Side-chain swaps in a minibinder against a tRNA ligase phosphodiesterase domain

Target sequence: MKGILWLALNSPTFPVECIYNPVQHLHVTLEYGVNYESCDFLIGRKVEVIAVANCWNDKVQALQVNLPPEYAAICNNVHPHMTISTADNVRPVESNNMLSGEYNELTVQIVMQTTVDFITLMK

Starting binder sequence: MRRRRREARSYNDIRAYPKDMKAAIEEYLEEAFGSDRYDERIEELLDFIEEFKRIRVEDDEEFKVAMEVYVFMRKALRKLRRLRAQ

Structure prediction before any mutation:
């Protein structure tokens, strides 16, 4: 069963103001198109994620994050991130464009508690 | 059709099982690194990953070993796919 392996934010409360419309189901994507059976030993593990930059443009706002080494090693994104708000009529793929070149560093890094979860793809 | 691997978990604890798989995969990949049979090698590595599906992890020590093996296999798969795309 193929799906998305990601880190789901345990609590939606954190000290960064949303510029745009808040995203539901805040997460950091690790792997896309993986089989549940190969990674189910990971599901439910608690993972601390550290936000280091608040990045935005006219379409999306995302936190650039540092992951623990073992999770960073399996993350497919060169710049792991958590999208926290989007402007009206913005597609989720817009976050990838923003993180390729624009960001503002956080003056105080934020520790966020996440849980490994798996989202099934229906194709 | 993919052939079933031998069942290593029935006589080893999980710490021994992931280490054995890591060692076998490392040896296999070193033999295949200069090979142009990347499609076959990717299929074989996916078979190793599929055998991971029944791993039982009971404590943090077992998890660390299982995670190390998972990380290694995912990195190896990405490397083989890059080599195939050359």
């Amino acid at each position: 069963m193929k799906g998305i392996l990601w880190l789901a934010l345990n609590s939606p409360t954190f000290p960064v103001e949303c510029i745009y419309n808040p995203v539901q189901h805040l997460h950091v994507t690790l792997e896309y198109g993986v089989n549940y059976e190969s990674c189910d030993f990971l599901i439910g593990r608690k993972v601390e994620v550290i936000a280091v930059a608040n990045c935005w443009n006219d379409k999306v706002q995302a936190l650039q994050v540092n992951l623990p080494p073992e999770y960073a090693a399996i993350c497919n994104n060169v710049h792991p991130h958590m999208t926290i708000s989007t402007a009206d009529n913005v597609r989720p793929v817009e976050s990838n464009n923003m993180l390729s070149g624009e960001y503002n560093e956080l003056t105080v890094q934020i520790v966020m508690q996440t849980t490994v979860d798996f989202i099934t793809l229906m194709k | 059709m993919r052939r079933r691997r031998r069942e290593a978990r029935s006589y080893n604890d999980i710490r021994a099982y992931p280490k054995d798989m890591k060692a076998a995969i490392e040896e296999y990949l070193e033999e295949a690194f200069g090979s142009d049979r990347y499609d076959e090698r990717i299929e074989e590595l996916l078979d190793f990953i599929e055998e991971f599906k029944r791993i039982r992890v009971e404590d943090d020590e077992e998890f660390k070993v299982a995670m190390e093996v998972y990380v290694f296999m995912r990195k190896a798969l990405r490397k083989l796919r890059r080599l195939r795309a050359q």

The target was a tRNA ligase phosphodiesterase domain-containing protein from an unclassified member of the Kyanoviridae. The site comprised helical residues, including Glu37, Ser38, Phe41, Leu42, Glu70, Tyr71, Ala73 and Ile74, together with the strand residues Glu31, Asn35 and Arg45. The 86-residue binder faced it mainly with its second and third helices.

All structures and outcomes were computed predictions, untested by experiment. Each candidate was made from, and compared with, the best design so far, called the parent.

(1) M67F lowered predicted affinity. In the binder's third helix, Met67 had lain against the target's Phe41, Leu42, Glu70 and Tyr71. The phenylalanine candidate could not be placed reliably, so why the ring fared poorly in this background remained unclear.

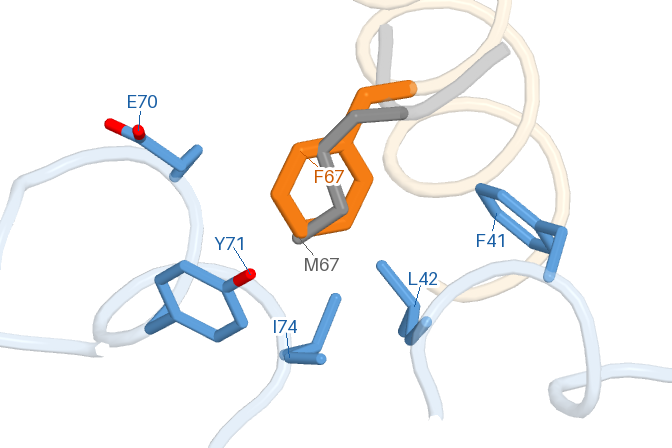
M67F beside target Phe41, Leu42, Glu70, Tyr71 and Ile74, with the old side chain gray, the new one orange and target residues blue. These views use one predicted model apiece and draw its polar contacts as dashes; a bond that most other predictions lack is treated as absent in the text.

(2) R74K raised predicted affinity and was carried forward. Like arginine, this third-helix lysine formed a salt bridge with target Glu31 and touched target Ile74, but it also packed against Glu31. Elsewhere, binder Ile55 reached target Phe41, while binder Arg78 lost its hydrogen bond to target Asn76. The slimmer cation may have fitted better.

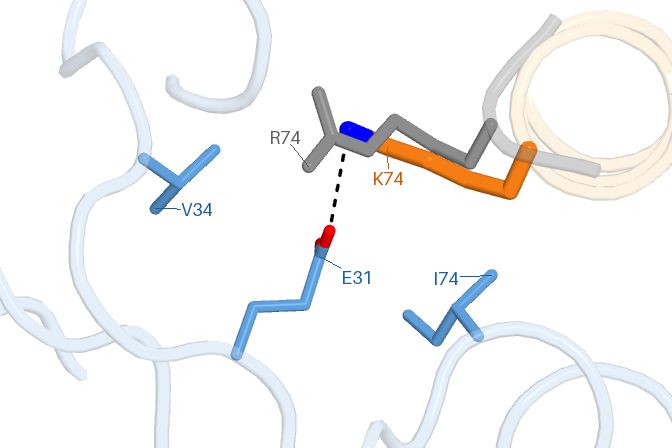
R74K with target Glu31, Val34 and Ile74.

(3) With A66F, predicted affinity fell sharply. Binder Ala66, in the third helix, had rested on target Phe41. No dependable binding arrangement emerged, plausibly because a ring could not fit where a methyl group had sat.

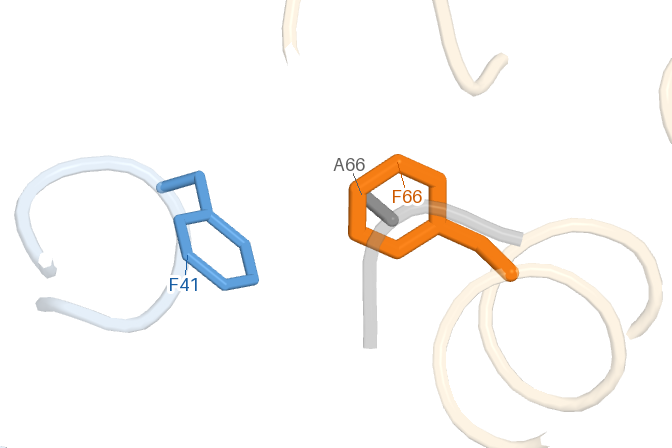
A66F with target Phe41.

(4) R15K and F33Q together left predicted affinity about the same. Neither binder loop position contacted the target steadily before or after, although some packing by binder Ile55 and Lys74 disappeared. The parent was retained.

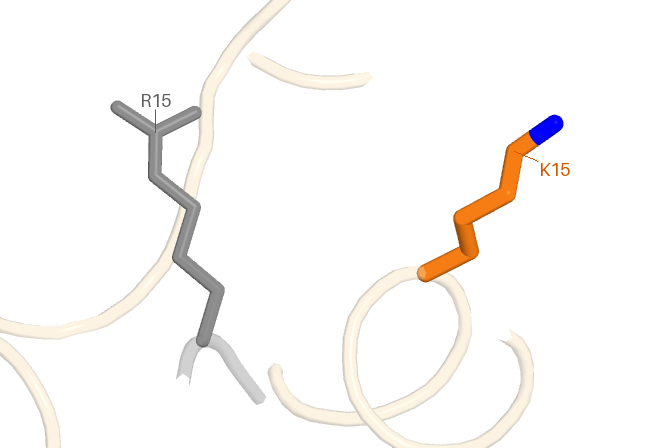
R15K, with the old binder overlaid on the new pose and no target residue near enough to draw.

(5) R15Y with R54Q made little difference to predicted affinity. Binder position 15 stayed out of contact. In the second helix, Gln54 lacked the backbone hydrogen bond that Arg54 had made to target Glu37, suggesting that this bond was dispensable.

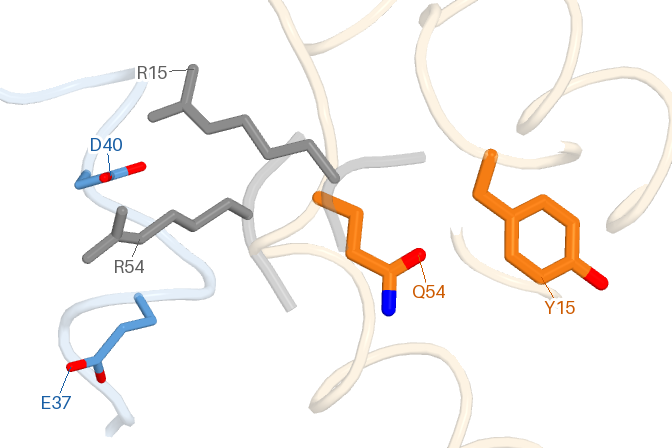
R54Q and R15Y, with target Glu37 and Asp40.

(6) R15K combined with F63D gave much lower predicted affinity and no trustworthy pose. Binder Phe63, in the third helix, had covered target Phe41, Leu42 and Arg45. Since R15K had been tolerated in candidate 4, the likelier cause was placing a small, charged aspartate on this largely nonpolar patch.

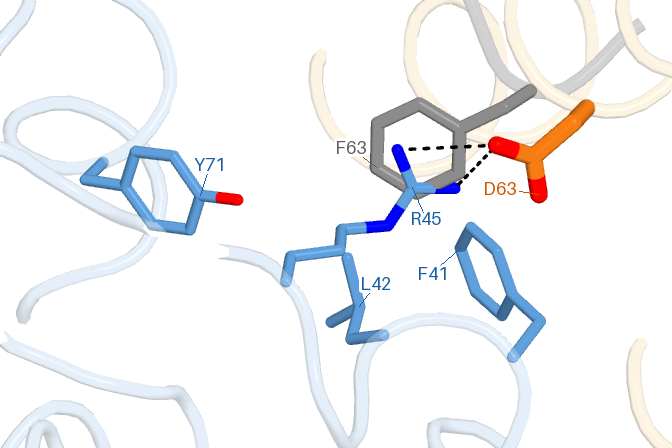
F63D with target Phe41, Leu42, Arg45 and Tyr71.

(7) Predicted affinity was lower with D60R. Binder Asp60, early in the third helix, had formed a salt bridge with target Arg45, whereas arginine found no steady partner. Replacing an attraction with like charges probably explained the decline, though contacts elsewhere also lapsed.

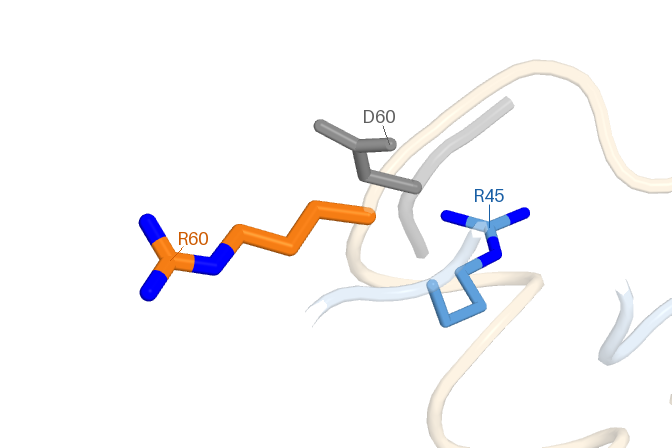
D60R with target Arg45.

(8) V71L greatly reduced predicted affinity. The binder's third-helix Val71 had packed against target Glu70 and Ala73, and the leucine candidate had no reliable placement. Both side chains are hydrophobic, so leucine's extra length or different branching may have been the obstacle.

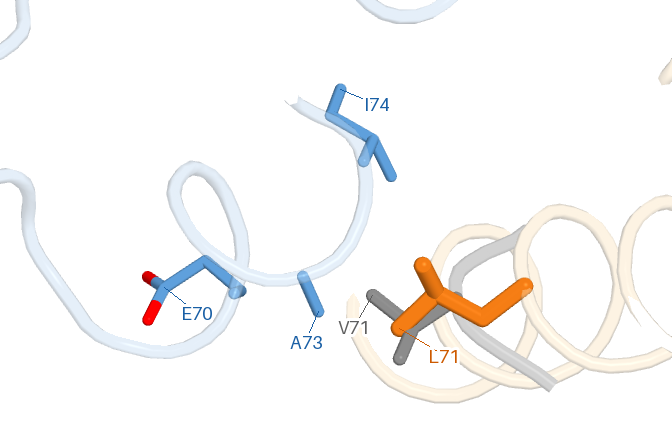
V71L with target Glu70, Ala73 and Ile74.

(9) For F63V, predicted affinity was far lower, and the binding geometry was uncertain. Valine kept the binder position nonpolar but presumably could not span target Phe41, Leu42 and Arg45 as the ring had. Together with candidate 6, this pointed to a need for a large hydrophobic side chain.

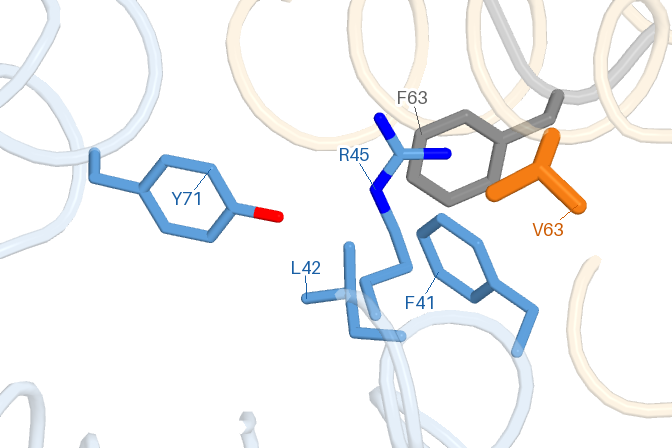
F63V with target Phe41, Leu42, Arg45 and Tyr71.

(10) R54E and K74L brought a steep drop in predicted affinity, with no credible pose. Leucine could not reproduce binder Lys74's salt bridge to target Glu31, while Glu54 put an acid where the binder's backbone had met target Glu37. Either swap could have contributed.

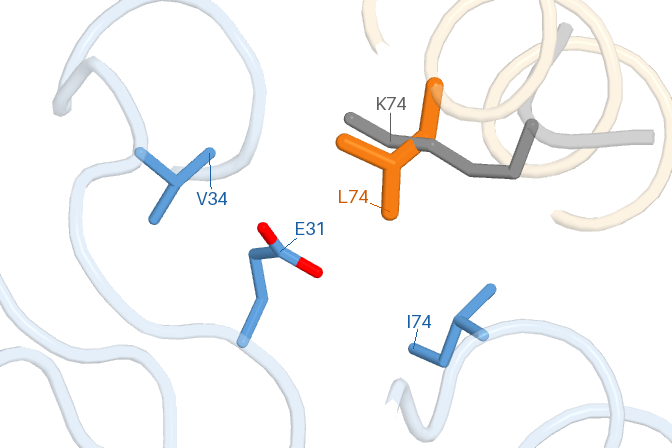
K74L with target Glu31, Val34 and Ile74.

(11) Y70T left predicted affinity far below the parent's. From the third helix, binder Tyr70 had hydrogen-bonded to target Glu31 and packed against it and against Cys39, Phe41, Leu42 and Ile74. The candidate could not be positioned with confidence; threonine retained a hydroxyl but probably lacked the necessary reach and surface.

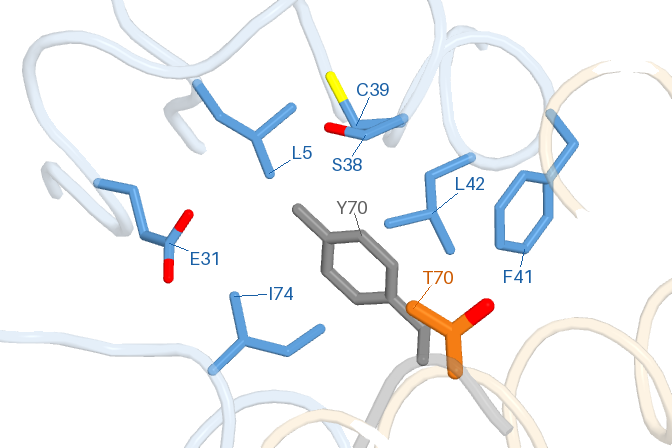
Y70T with target Leu5, Glu31, Ser38, Cys39, Phe41, Leu42 and Ile74.

(12) Pairing F52H with D60Y made predicted affinity much lower and left the pose unresolved. In this parent, the binder's second-helix Phe52 only grazed target Ser38, while Asp60 paired with target Arg45. Loss of that charge pair was a plausible cause, but the histidine's share could not be separated.

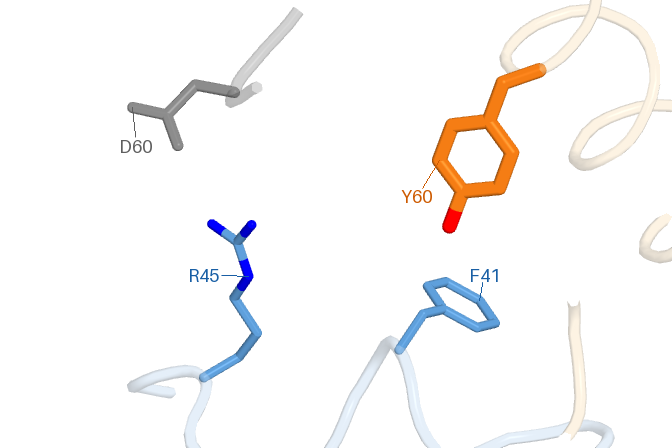
D60Y with target Phe41 and Arg45, the variant overlaid on the parent's pose.

(13) M67L and F72L, both in the third helix, produced much higher predicted affinity, and the candidate became the parent. Binder Leu67 kept methionine's contacts with target Glu70 and Tyr71 but gave up Leu42 and Ile74, the latter now touched by binder Val71. Binder position 72 had no steady target contact in either form. These contacts did not explain the gain, and neither swap could be credited alone.

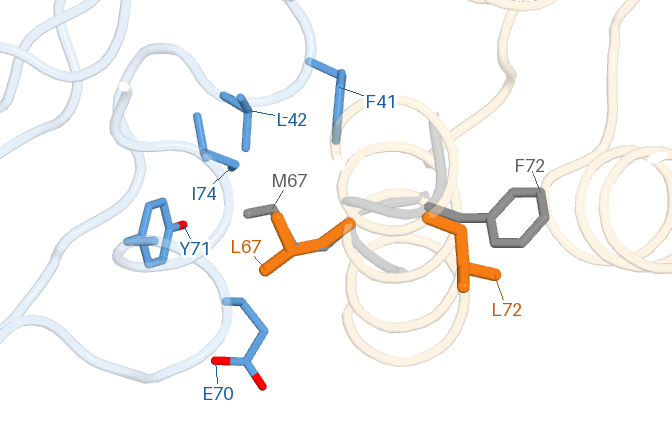
M67L and F72L with target Phe41, Leu42, Glu70, Tyr71 and Ile74.

(14) A66S caused a large fall in predicted affinity, although binder Ser66 still packed against target Phe41 as alanine had. Pressing a hydroxyl against the ring may have been costly. Alongside candidate 3, this suggested a position that needed to be both small and nonpolar.

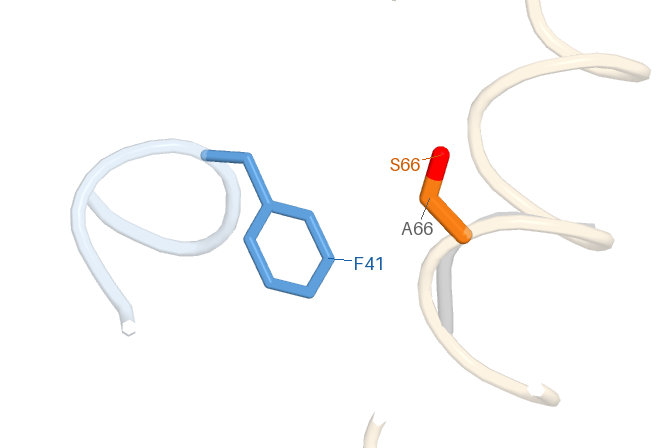
A66S with target Phe41.

(15) Predicted affinity was much lower when F52W accompanied R78F. Binder Trp52 preserved the packing on target Ser38 and Phe41 and added a hydrogen bond to the Ser38 backbone. Further along, in the third helix, binder Phe78 lost arginine's hydrogen bond to the backbone of target Ala73. That loss may have mattered, but so may tryptophan's bulk.

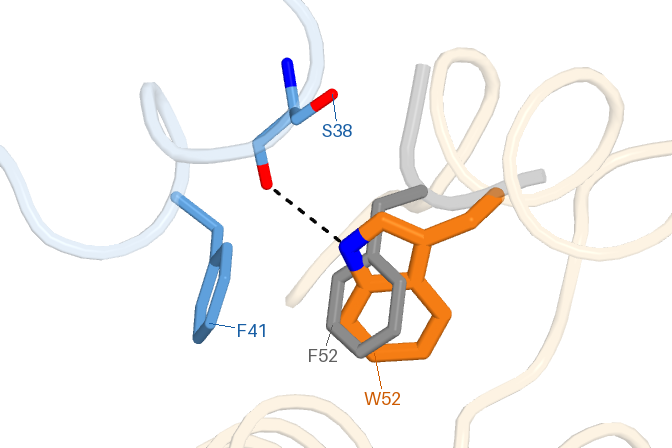
F52W with target Ser38 and Phe41.

(16) A66P with R78Q depressed predicted affinity severely, and no convincing complex was found. Proline probably distorted the binder's third helix where Ala66 had met target Phe41. The shorter glutamine might also have failed to reach the backbone of target Ala73, as binder Arg78 had.

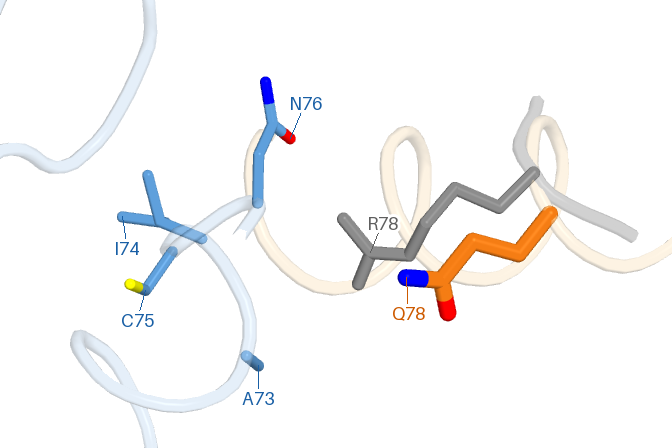
R78Q with target Ala73, Ile74, Cys75 and Asn76, the variant overlaid on the parent's pose.

(17) K53E gave higher predicted affinity and was adopted. In the binder's second helix, Lys53 had simply packed against target Glu37. Glutamate kept that contact, added packing on target Ser38 and hydrogen-bonded to target Asn35. The new bond may have outweighed any cost of bringing two acids together.

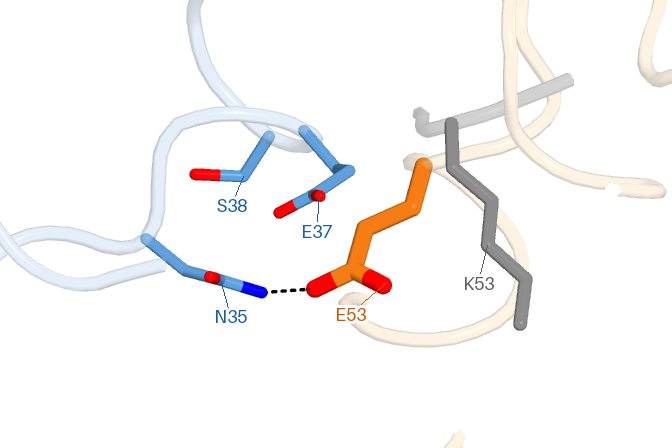
K53E with target Asn35, Glu37 and Ser38.

(18) After Y11F and E68P, predicted affinity was far lower. Neither binder position, in a loop and the third helix respectively, touched the target steadily before or after. However, binder Tyr70 lost its hydrogen bond and packing with target Glu31, which gained a salt bridge to binder Arg78. Proline may have disturbed the helix, although the swaps were not tested separately.

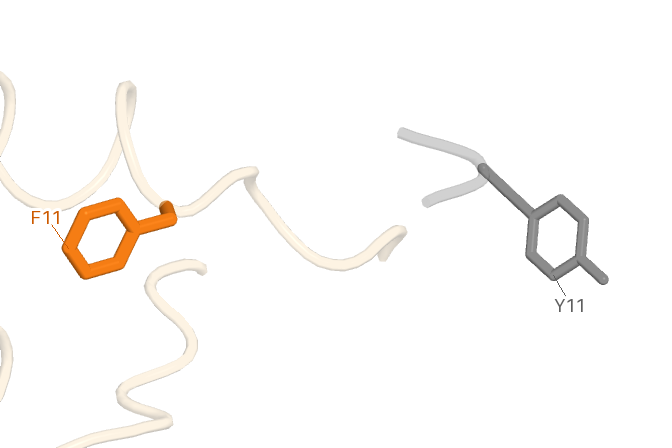
Y11F, with the old binder overlaid on the new pose and no target residue near enough to draw.

(19) L67F left predicted affinity essentially unchanged, and the parent stood. Binder Phe67 added target Phe41, Leu42 and Ile74 to leucine's contacts with Glu70 and Tyr71, without evident benefit. Phenylalanine had fared worse than methionine in candidate 1, so its effect apparently depended on the surrounding sequence.

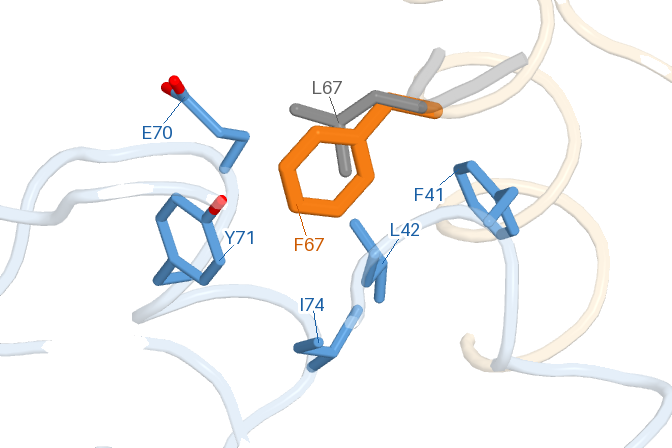
L67F with target Phe41, Leu42, Glu70, Tyr71 and Ile74.

The best design was candidate 17, carrying K53E, M67L, F72L and R74K. Its interface was modelled with confidence, and its predicted affinity was much higher than that of the starting binder.

Final binder sequence: MRRRRREARSYNDIRAYPKDMKAAIEEYLEEAFGSDRYDERIEELLDFIEEFERIRVEDDEEFKVALEVYVLMKKALRKLRRLRAQ

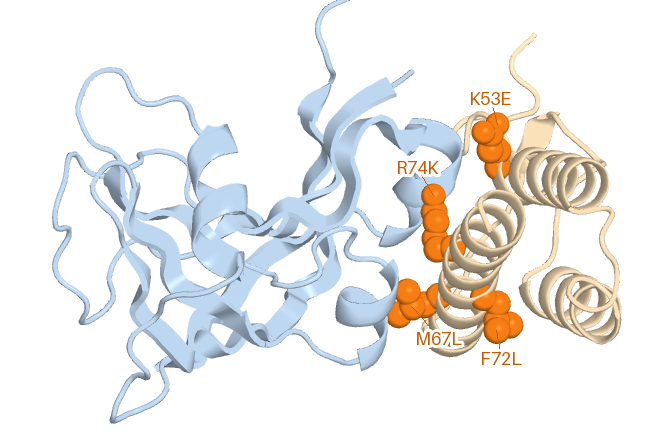
The final complex, with the target pale blue, the binder pale orange and side chains differing from the start as orange spheres.

The predictions favored a hydrophobic core around target Phe41 and Leu42, supplied by large aromatic side chains at binder positions 63 and 70 and a small nonpolar alanine at 66. Binder Phe52 and Val57 also lay against Phe41. Facing target Glu70, valine was preferred to leucine at binder position 71, while either leucine or phenylalanine served at 67 in the final background.

Around this core, the predictions favored matched polar partners on the binder: Lys74 and the Tyr70 hydroxyl for target Glu31, Asp60 for target Arg45, and Glu53 for target Asn35. Binder Arg78 bonded to the backbone of target Ala73, though its value was never isolated. The changes to avoid were shrinking the core aromatics, adding bulk or polarity at 66, lengthening 71, reversing the charge at 60 and, probably, placing proline in the third helix. Additional contacts alone did not ensure higher predicted affinity.